# Side-chain changes in a nanobody against fatty acid-binding protein

The nanobody covered a largely hydrophobic helical patch on fatty acid-binding protein and reached onto neighbouring strands bearing lysines and other polar residues. All structures and binding effects described here were computed rather than measured.

Target sequence: MSLKVDGFTSSIIFDVIRDGLNDPSQAKQKAESIKKANAIIVFNLKNKAGKTESWYLDLKNDGDVGKGNKSPKGDADIQLTLSDDHFQQLVEGKANAQRLFMTGKLKVKGNVMKAAAIEGILKNAQNNL

Starting nanobody: DVQLVESGGGLVQPGGSLRLSCAASGFTSSILAMGWFRQAPGKEREFIGAIFSSSSNPWYAYSEKGRFTISRDNSKNTLYLQMNSLRPEDTAVYYCAARVRGGDDYESTLYWGQGTLVTVSS

This is the structural model for those sequences.
């Protein structure tokens, strides 16, 4: 039931996020993330082979993450499009969303104001690796 | 026409401070984010930091170590860069940039100012 997709090295982070969302000892952090984000986020990643894959992160309802371009509970409020390589750099703390957005490596469709929530989500996921 | 105009560059001694300004005018679409870049002689353009229009908190490139502060005056549509403890290696042309909302597909366009030269030398 892994959310990792072959050819998308960064995609393992979605399994880490799912594990964190399902961990009862992190229920406070989960509730805080939902409150701050209040959004359904879709990540569209493109790999070096030119293939595109999508994951959703639902931080608007009960906290859920999965494969697809929408949550079972609704459409995306924000879509983030970037390469697998750049997403990996975000996961590793070697890049940030504002730099990627300013340089055109991250495209945002929807409410750009909620893009700041991504940094907190990725930081939490890294702490659980 | 759309314009980003930097000002405040000049010659400054090592250890000194300088405040750069970037005035944005003529934009008909929403400015989504503004930021600062610099380009030293013989080097590629380097990201310094940026601020989303919806945020009070700027974000800085990995290596600035707190010497530079970005701020914005919304009433004047002006972005600032406060540079402290300047060193000769900070010598560069400093560029303001803006990401502006595109049409219905939510694409954005990057606009550049013409740059302002900062020289740090005794």
């Amino acid at each position: 039931m892994s959310l990792k997709v072959d050819g998308f090295t960064s995609s393992i982070i979605f399994d880490v996020i799912r594990d964190g969302l399902n961990d009862p000892s992190q229920a406070k952090q989960k509730a805080e993330s939902i409150k701050k984000a209040n959004a359904i986020i879709v990540f569209n990643l493109k790999n070096k082979a030119g293939k595109t894959e999508s994951w959703y992160l639902d931080l608007k309802n009960d906290g859920d993450v999965g494969k697809g371009n929408k949550s079972p509970k609704g459409d995306a409020d924000i879509q983030l499009t970037l390469s697998d390589d750049h997403f990996q750099q975000l996961v590793e703390g070697k890049a940030n969303a504002q730099r990627l957005f300013m340089t055109g490596k991250l495209k945002v469709k929807g409410n750009v104001m909620k893009a700041a929530a991504i940094e907190g989500i990725l930081k939490n996921a890294q702490n659980n690796l | 026409d759309v314009q980003l105009v930097e000002s405040g560059g000049g010659l400054v001694q090592p250890g000194g401070s300088l405040r750069l300004s970037c005035a944005a005018s003529g934009f008909t679409s929403s400015i989504l984010a503004m930021g600062w870049f610099r380009q030293a002689p013989g080097k590629e353009r380097e990201f310094i930091g940026a601020i989303f229009s919806s945020s009070s908190n700027p974000w800085y490139a990995y290596s600035e170590k707190g010497r530079f502060t970005i701020s914005r005056d919304n009433s004047k549509n002006t972005l600032y860069l406060q540079m402290n403890s300047l060193r000769p290696e900070d010598t560069a042309v400093y560029y303001c940039a803006a990401r502006v909302r595109g049409g219905d597909d939510y694409e954005s366009t990057l606009y550049w100012g013409q740059g302002t030269l900062v020289t740090v030398s005794s």

Numbering is sequential along each chain and follows no antibody scheme. Each variant was made from the parent sequence, the best nanobody at that point.

## 1. L32M/F52W/D105S

Leu32 in CDR1 contacted target Phe101 and Val112, as did Phe52 in CDR2, which also met target Gln98. Asp105 in CDR3 grazed target Lys109. With these changes, the predicted interface became stronger, and the variant became the parent sequence.

Met32 contacted target Phe101 and Val108, Trp52 added target Ala97 and Ala115, and Ser105 rested against target Lys109. Binder Arg101 gained a hydrogen bond to the target's Gly110 backbone, and binder Tyr106 to target Asn44 and Gln79. Fuller hydrophobic coverage may have helped, although no change was isolated.

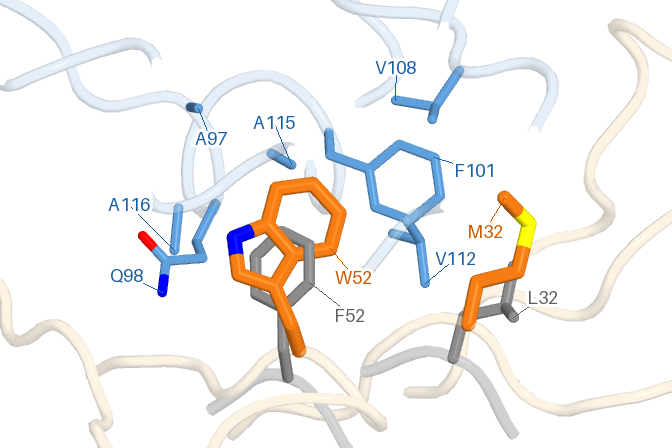
F52W and L32M near target Phe101, Val108 and Val112, with old side chains gray, new ones orange and target residues blue. Here and below, any dashes link polar atoms that lie close in one sampled model; some don't hold up in repeat predictions, and the text doesn't count them.

## 2. M32L/R99P/Y106G

Met32 touched target Phe101 and Val108. In CDR3, Arg99 hydrogen-bonded to the backbone of target Phe101 and Met102, while Tyr106 lay across the strands. Against the parent sequence, this variant ranked far lower for predicted binding. It could not be placed reliably, perhaps because proline and glycine cannot supply those side-chain hydrogen bonds.

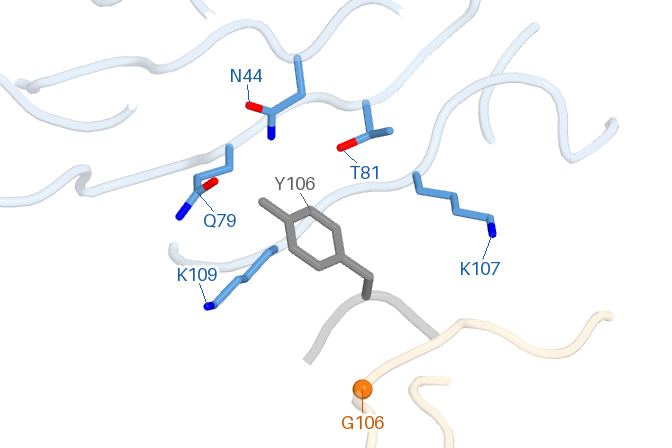
Y106G overlaid on the parent pose, near target Asn44, Gln79 and Lys109.

## 3. M32T/S54D

Met32 lay against target Phe101 and Val108, and Ser54 in CDR2 hydrogen-bonded to the target's Met113 backbone. Predicted binding after these changes was greatly reduced. No dependable arrangement emerged. Threonine may have been too short, or aspartate's charge costly beside a nonpolar surface.

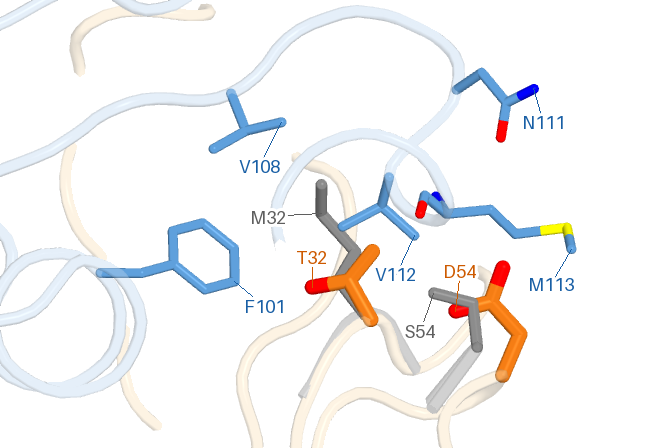
M32T and S54D overlaid on the parent pose, near target Phe101, Val108 and Met113.

## 4. W52L/S105W

Trp52 spanned target Ala97, Gln98, Phe101, Val112 and Ala115, while Ser105 met target Lys109. Once both were replaced, the nanobody became a much weaker predicted binder. Its position was uncertain. Leucine probably covered less of the helices, and tryptophan may have crowded the lysine.

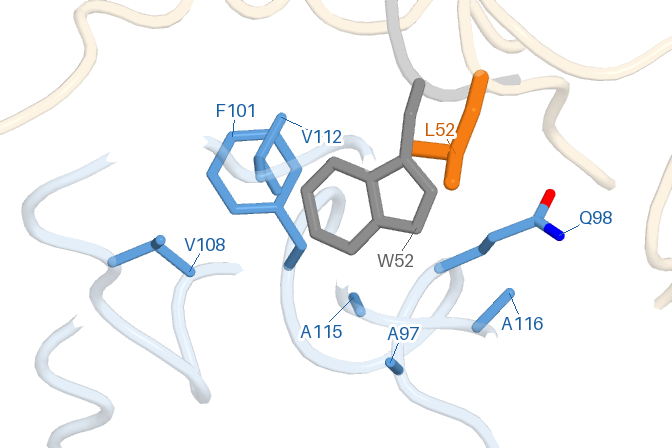
W52L among target Ala97, Phe101, Val112 and Ala115.

## 5. W52F/Y106E

Trp52 covered the helical patch, and Tyr106 hydrogen-bonded to target Asn44 and Gln79. Under these changes, the modelled interface became weaker. Its contacts were unresolved. Glutamate might have suited the nearby target lysines, but any attraction apparently failed to offset one aromatic side chain shrinking and another disappearing.

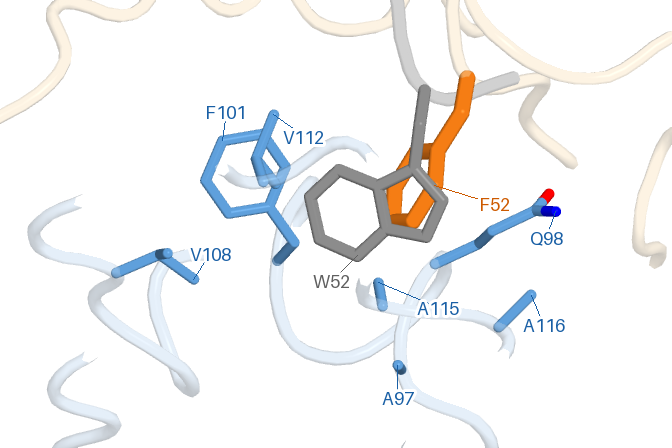
W52F beside target Gln98, Phe101 and Val112.

## 6. W52R/Y106F

Trp52 sat against target Phe101 and its neighbours, while Tyr106 contacted target Asn44, Gln79, Thr81, Lys107 and Lys109. This variant ranked far below the parent sequence for computed binding. No reliable complex resulted. Arginine brought charge to a hydrophobic site and phenylalanine lacked tyrosine's hydroxyl, either of which could have mattered.

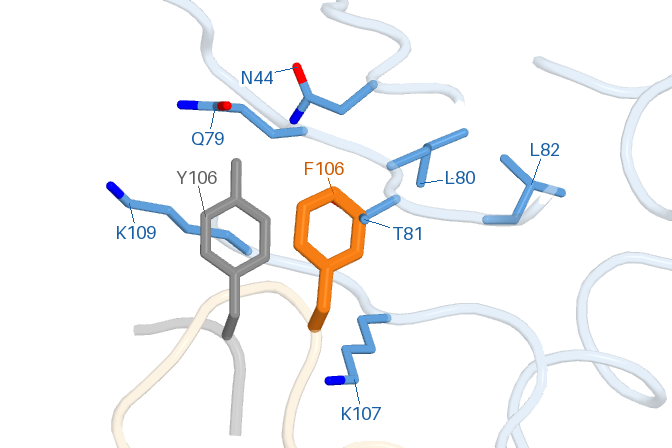
Y106F overlaid on the parent pose, near target Asn44, Gln79 and Thr81.

## 7. W52D/S54W

Trp52 rested on the helices, with Ser54 against target Met113. Expected binding after the changes fell sharply. The geometry was unsettled, but a tryptophan farther along CDR2 apparently could not compensate for a carboxylate facing nonpolar residues.

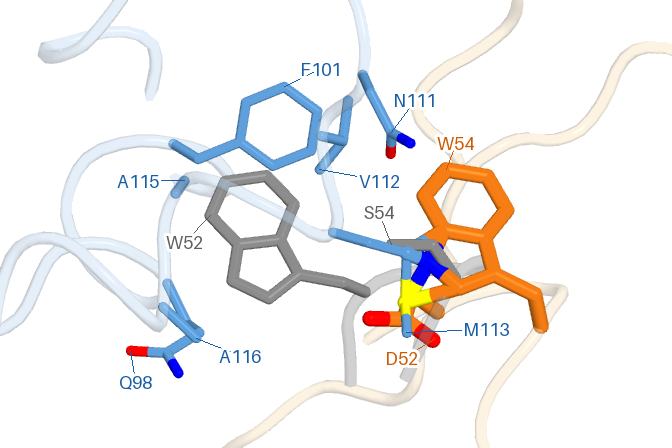
W52D and S54W near target Phe101, Val112 and Met113.

## 8. S54G/V100A

Ser54 hydrogen-bonded to the target's Met113 backbone, whereas Val100 in CDR3 had no persistent target contact. With both replaced, the nanobody became a tighter predicted binder and the new parent sequence.

Gly54 only brushed target Met113, Ala100 made no lasting contact, and binder Glu107 gained a salt bridge to target Lys107. The loops may have adjusted, but contacts at the changed positions did not explain the gain.

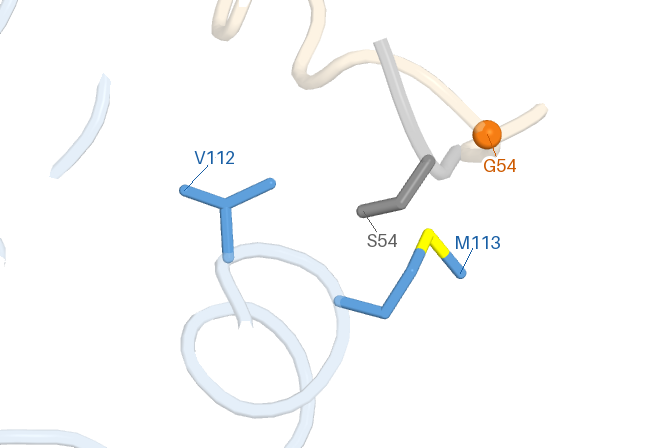
S54G beside target Val112 and Met113.

## 9. M32L/Y106S

Met32 now touched target Phe101, Val108 and Val112, and Tyr106 touched target Lys109. Under these changes, the predicted interface became far weaker. Leu32 retained only target Phe101, while Ser106 still met the lysine. Leucine's shorter reach and the loss of the aromatic ring were both plausible causes.

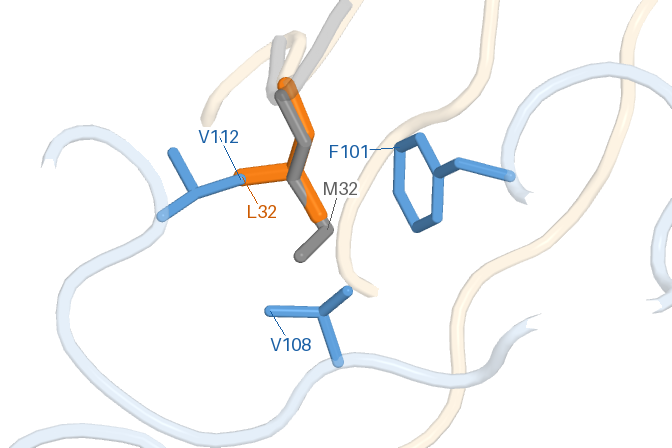
M32L near target Phe101, Val108 and Val112.

## 10. P58E/A97Y

Binder Pro58 in CDR2 and Ala97 in CDR3 lightly touched target Gln98 and Met102, respectively. Compared with the parent sequence, the variant ranked far lower for predicted binding. It had no trustworthy placement. Tyrosine may have been too bulky, or losing proline may have loosened CDR2.

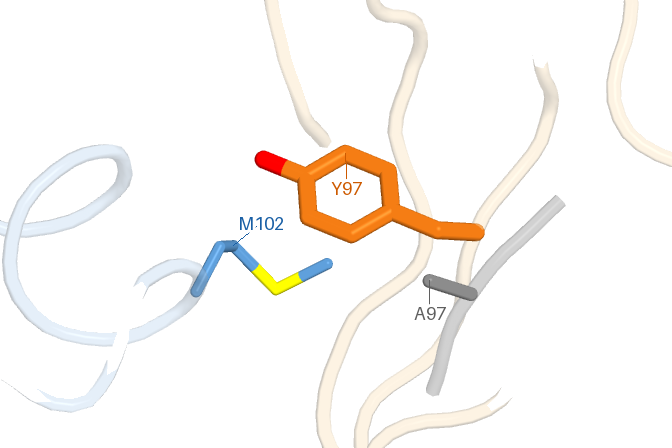
Binder change A97Y beside target Met102.

## 11. S53M/R99Y/Y106F

Ser53 in CDR2 skimmed target Val112 and Met113, binder Arg99 hydrogen-bonded to the backbone of target Phe101 and Met102, and Tyr106 met target Lys109. Modelled binding afterwards was much reduced. New contacts could not be assigned. One possible cause was the loss of arginine, whose hydrogen-bond donors suit backbone carbonyls near a helix end.

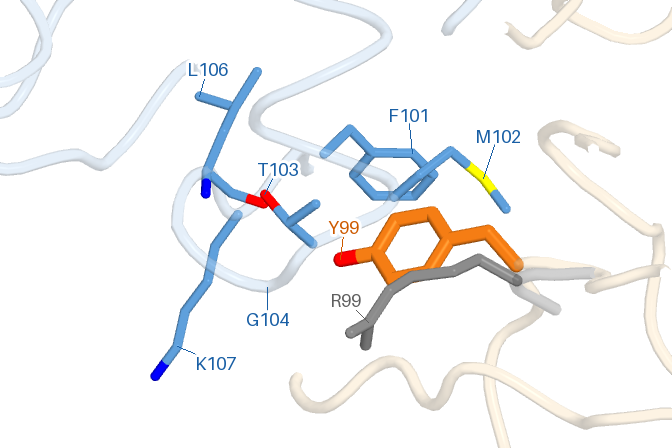
R99Y overlaid on the parent pose, near target Phe101, Met102 and Gly104.

## 12. A33F/G54V

Ala33 in CDR1 sat against target Phe101, and Gly54 grazed target Met113. Once both were enlarged, the nanobody became a far weaker binder in the prediction. Its orientation was undetermined. Phenylalanine may have overfilled a close contact, and valine may have restricted the CDR2 backbone.

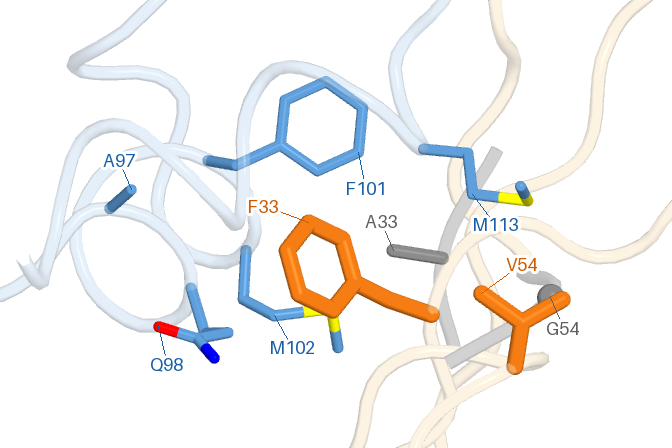
A33F and G54V near target Phe101, Met102 and Met113.

## 13. W52S/S55G

Trp52 covered the helical patch and made a backbone hydrogen bond with target Gln98, while nearby Ser55 lacked stable target contact. With these changes, the computed interface became much weaker. No clear binding mode remained, plausibly because serine could not replace tryptophan's broad surface, though glycine may also have loosened the loop.

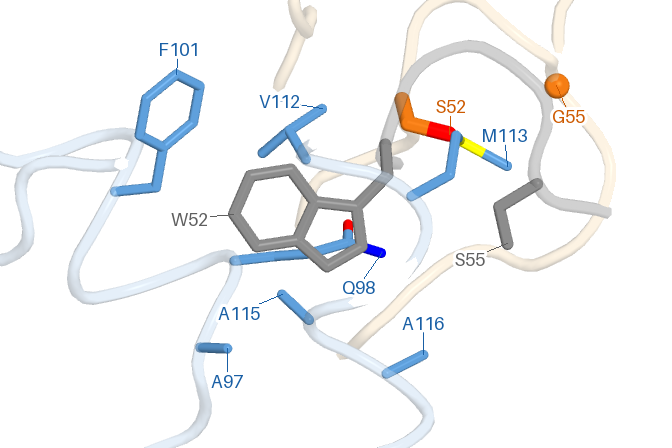
W52S and S55G near target Gln98, Phe101 and Val112.

## 14. W59P/S105D

Trp59 in CDR2 contacted target Asn96, Gln98 and Arg99, and Ser105 contacted target Lys109. The variant ranked above the parent sequence for predicted binding and replaced it.

The restored Asp105 formed a salt bridge with target Lys109, while Pro59 made no consistent contact. Binder Trp52 gained target Ala116, and binder Tyr106 gained target Lys107. The binder lost its Glu107 salt bridge, its Trp52 backbone hydrogen bond and its Met32 contact with target Val112. Charge pairing may have helped, but its effect could not be separated from proline's.

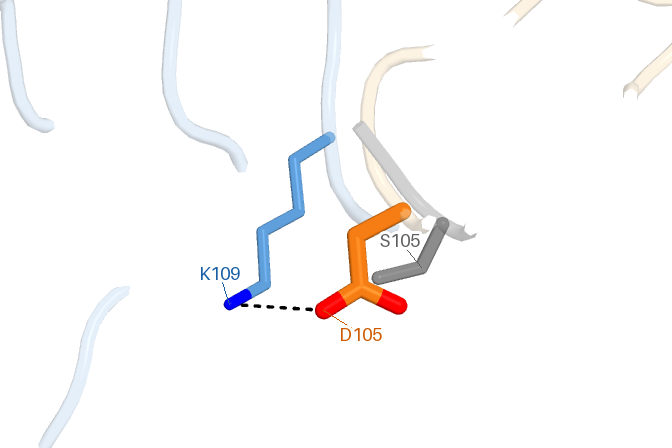
S105D beside target Lys109.

## 15. A50Y/S53W/Y106I

Ala50 in CDR2 contacted target Gln98 and Met102, and Ser53 brushed target Val112 and Met113. Tyr106 lay along the strands, hydrogen-bonded to target Gln79. Predicted binding after these changes dropped steeply. The complex was poorly defined, possibly because large rings crowded CDR2 while isoleucine removed the hydrogen bond.

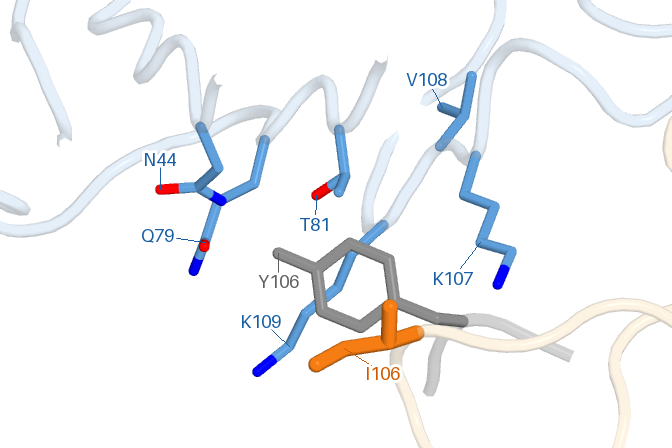
Y106I near target Gln79, Lys107 and Lys109.

## 16. M32N/A50S

Met32 touched target Phe101 and Val108, and Ala50 touched target Gln98 and Met102. Once both were made polar, the nanobody became a much weaker predicted binder.

Asn32 exchanged target Val108 for Val112, and Ser50 kept only target Met102. Binder Phe47 and Tyr106 gained target Gln98 and Thr81, respectively, but the Asp105 salt bridge disappeared. Burying polar groups against hydrophobic residues was probably unfavorable.

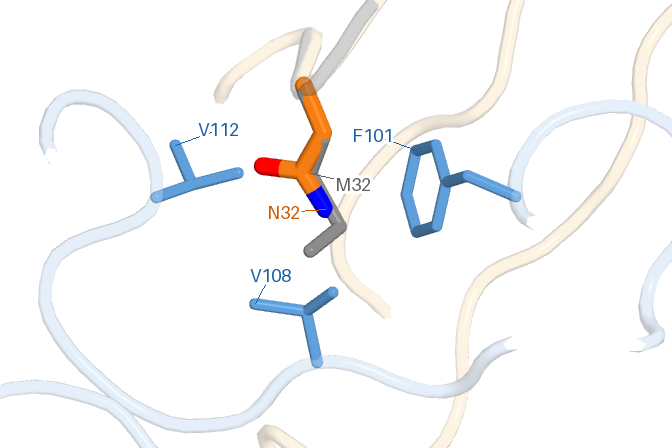
M32N near target Phe101, Val108 and Val112.

## 17. M32I/W52F/G54S

Met32 contacted target Phe101 and Val108, Trp52 spanned the helices, and Gly54 skimmed target Met113. Under these changes, the modelled interface became far weaker.

Ile32 traded target Val108 for Val112. Phe52 gained target Met113 but lost Ala97, Ala115 and Ala116. Ser54 made no sustained contact, and binder Arg101 lost its hydrogen bond to target Gly110. Reduced reach across the hydrophobic patch was a likely contributor.

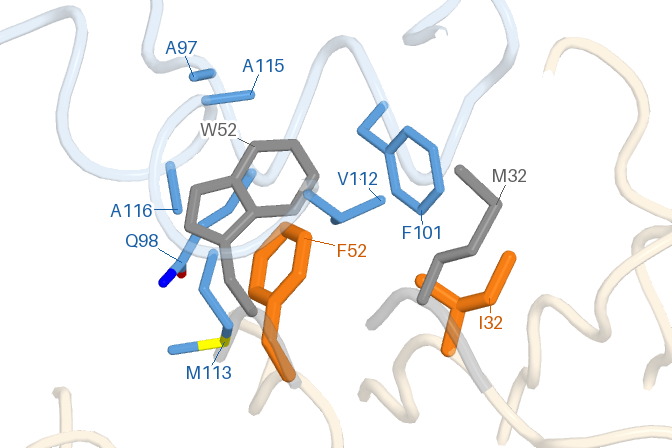
W52F and M32I near target Phe101, Val112 and Ala115.

## Final design and interface preferences

Variant 14 was the best overall and ranked far above the starting nanobody for predicted binding. It carried L32M/F52W/S54G/W59P/V100A, with position 105 back at aspartate.

Final sequence: DVQLVESGGGLVQPGGSLRLSCAASGFTSSIMAMGWFRQAPGKEREFIGAIWSGSSNPPYAYSEKGRFTISRDNSKNTLYLQMNSLRPEDTAVYYCAARARGGDDYESTLYWGQGTLVTVSS

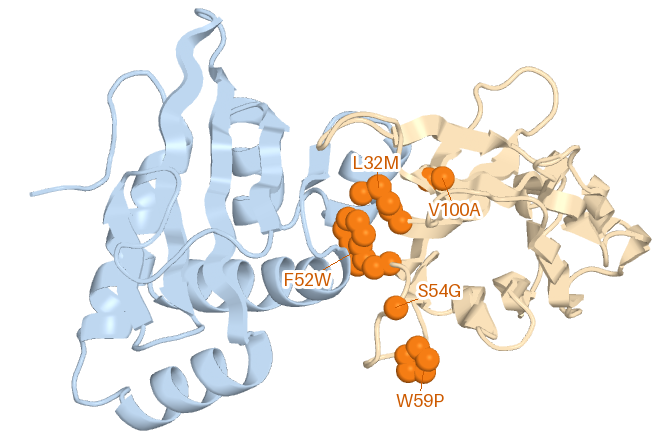
The final complex, with the target pale blue, the binder pale orange and side chains that differ from the start as orange spheres.

The predictions favored long or broad hydrophobic side chains around target Phe101. Binder Trp52 spanned the helices, and methionine was the only residue at binder position 32 seen to reach target Val108. Small binder residues Ala33 and Ala50 sat close against the patch, framework Phe37 and Phe47 covered target Met102, and glycine was accommodated at binder position 54.

Around this core, they favored polar partners: binder Arg99 and Arg101 for the target backbone, Tyr106 for target Gln79, and acidic Asp105 for target Lys109.

They disfavored variants with smaller or charged residues at binder position 52, branched or polar residues at 32, added bulk at 33, 50, 53, 54 or 97, or replacements for binder Arg99 or Tyr106. Because every variant combined changes, each of these positional preferences remains an inference.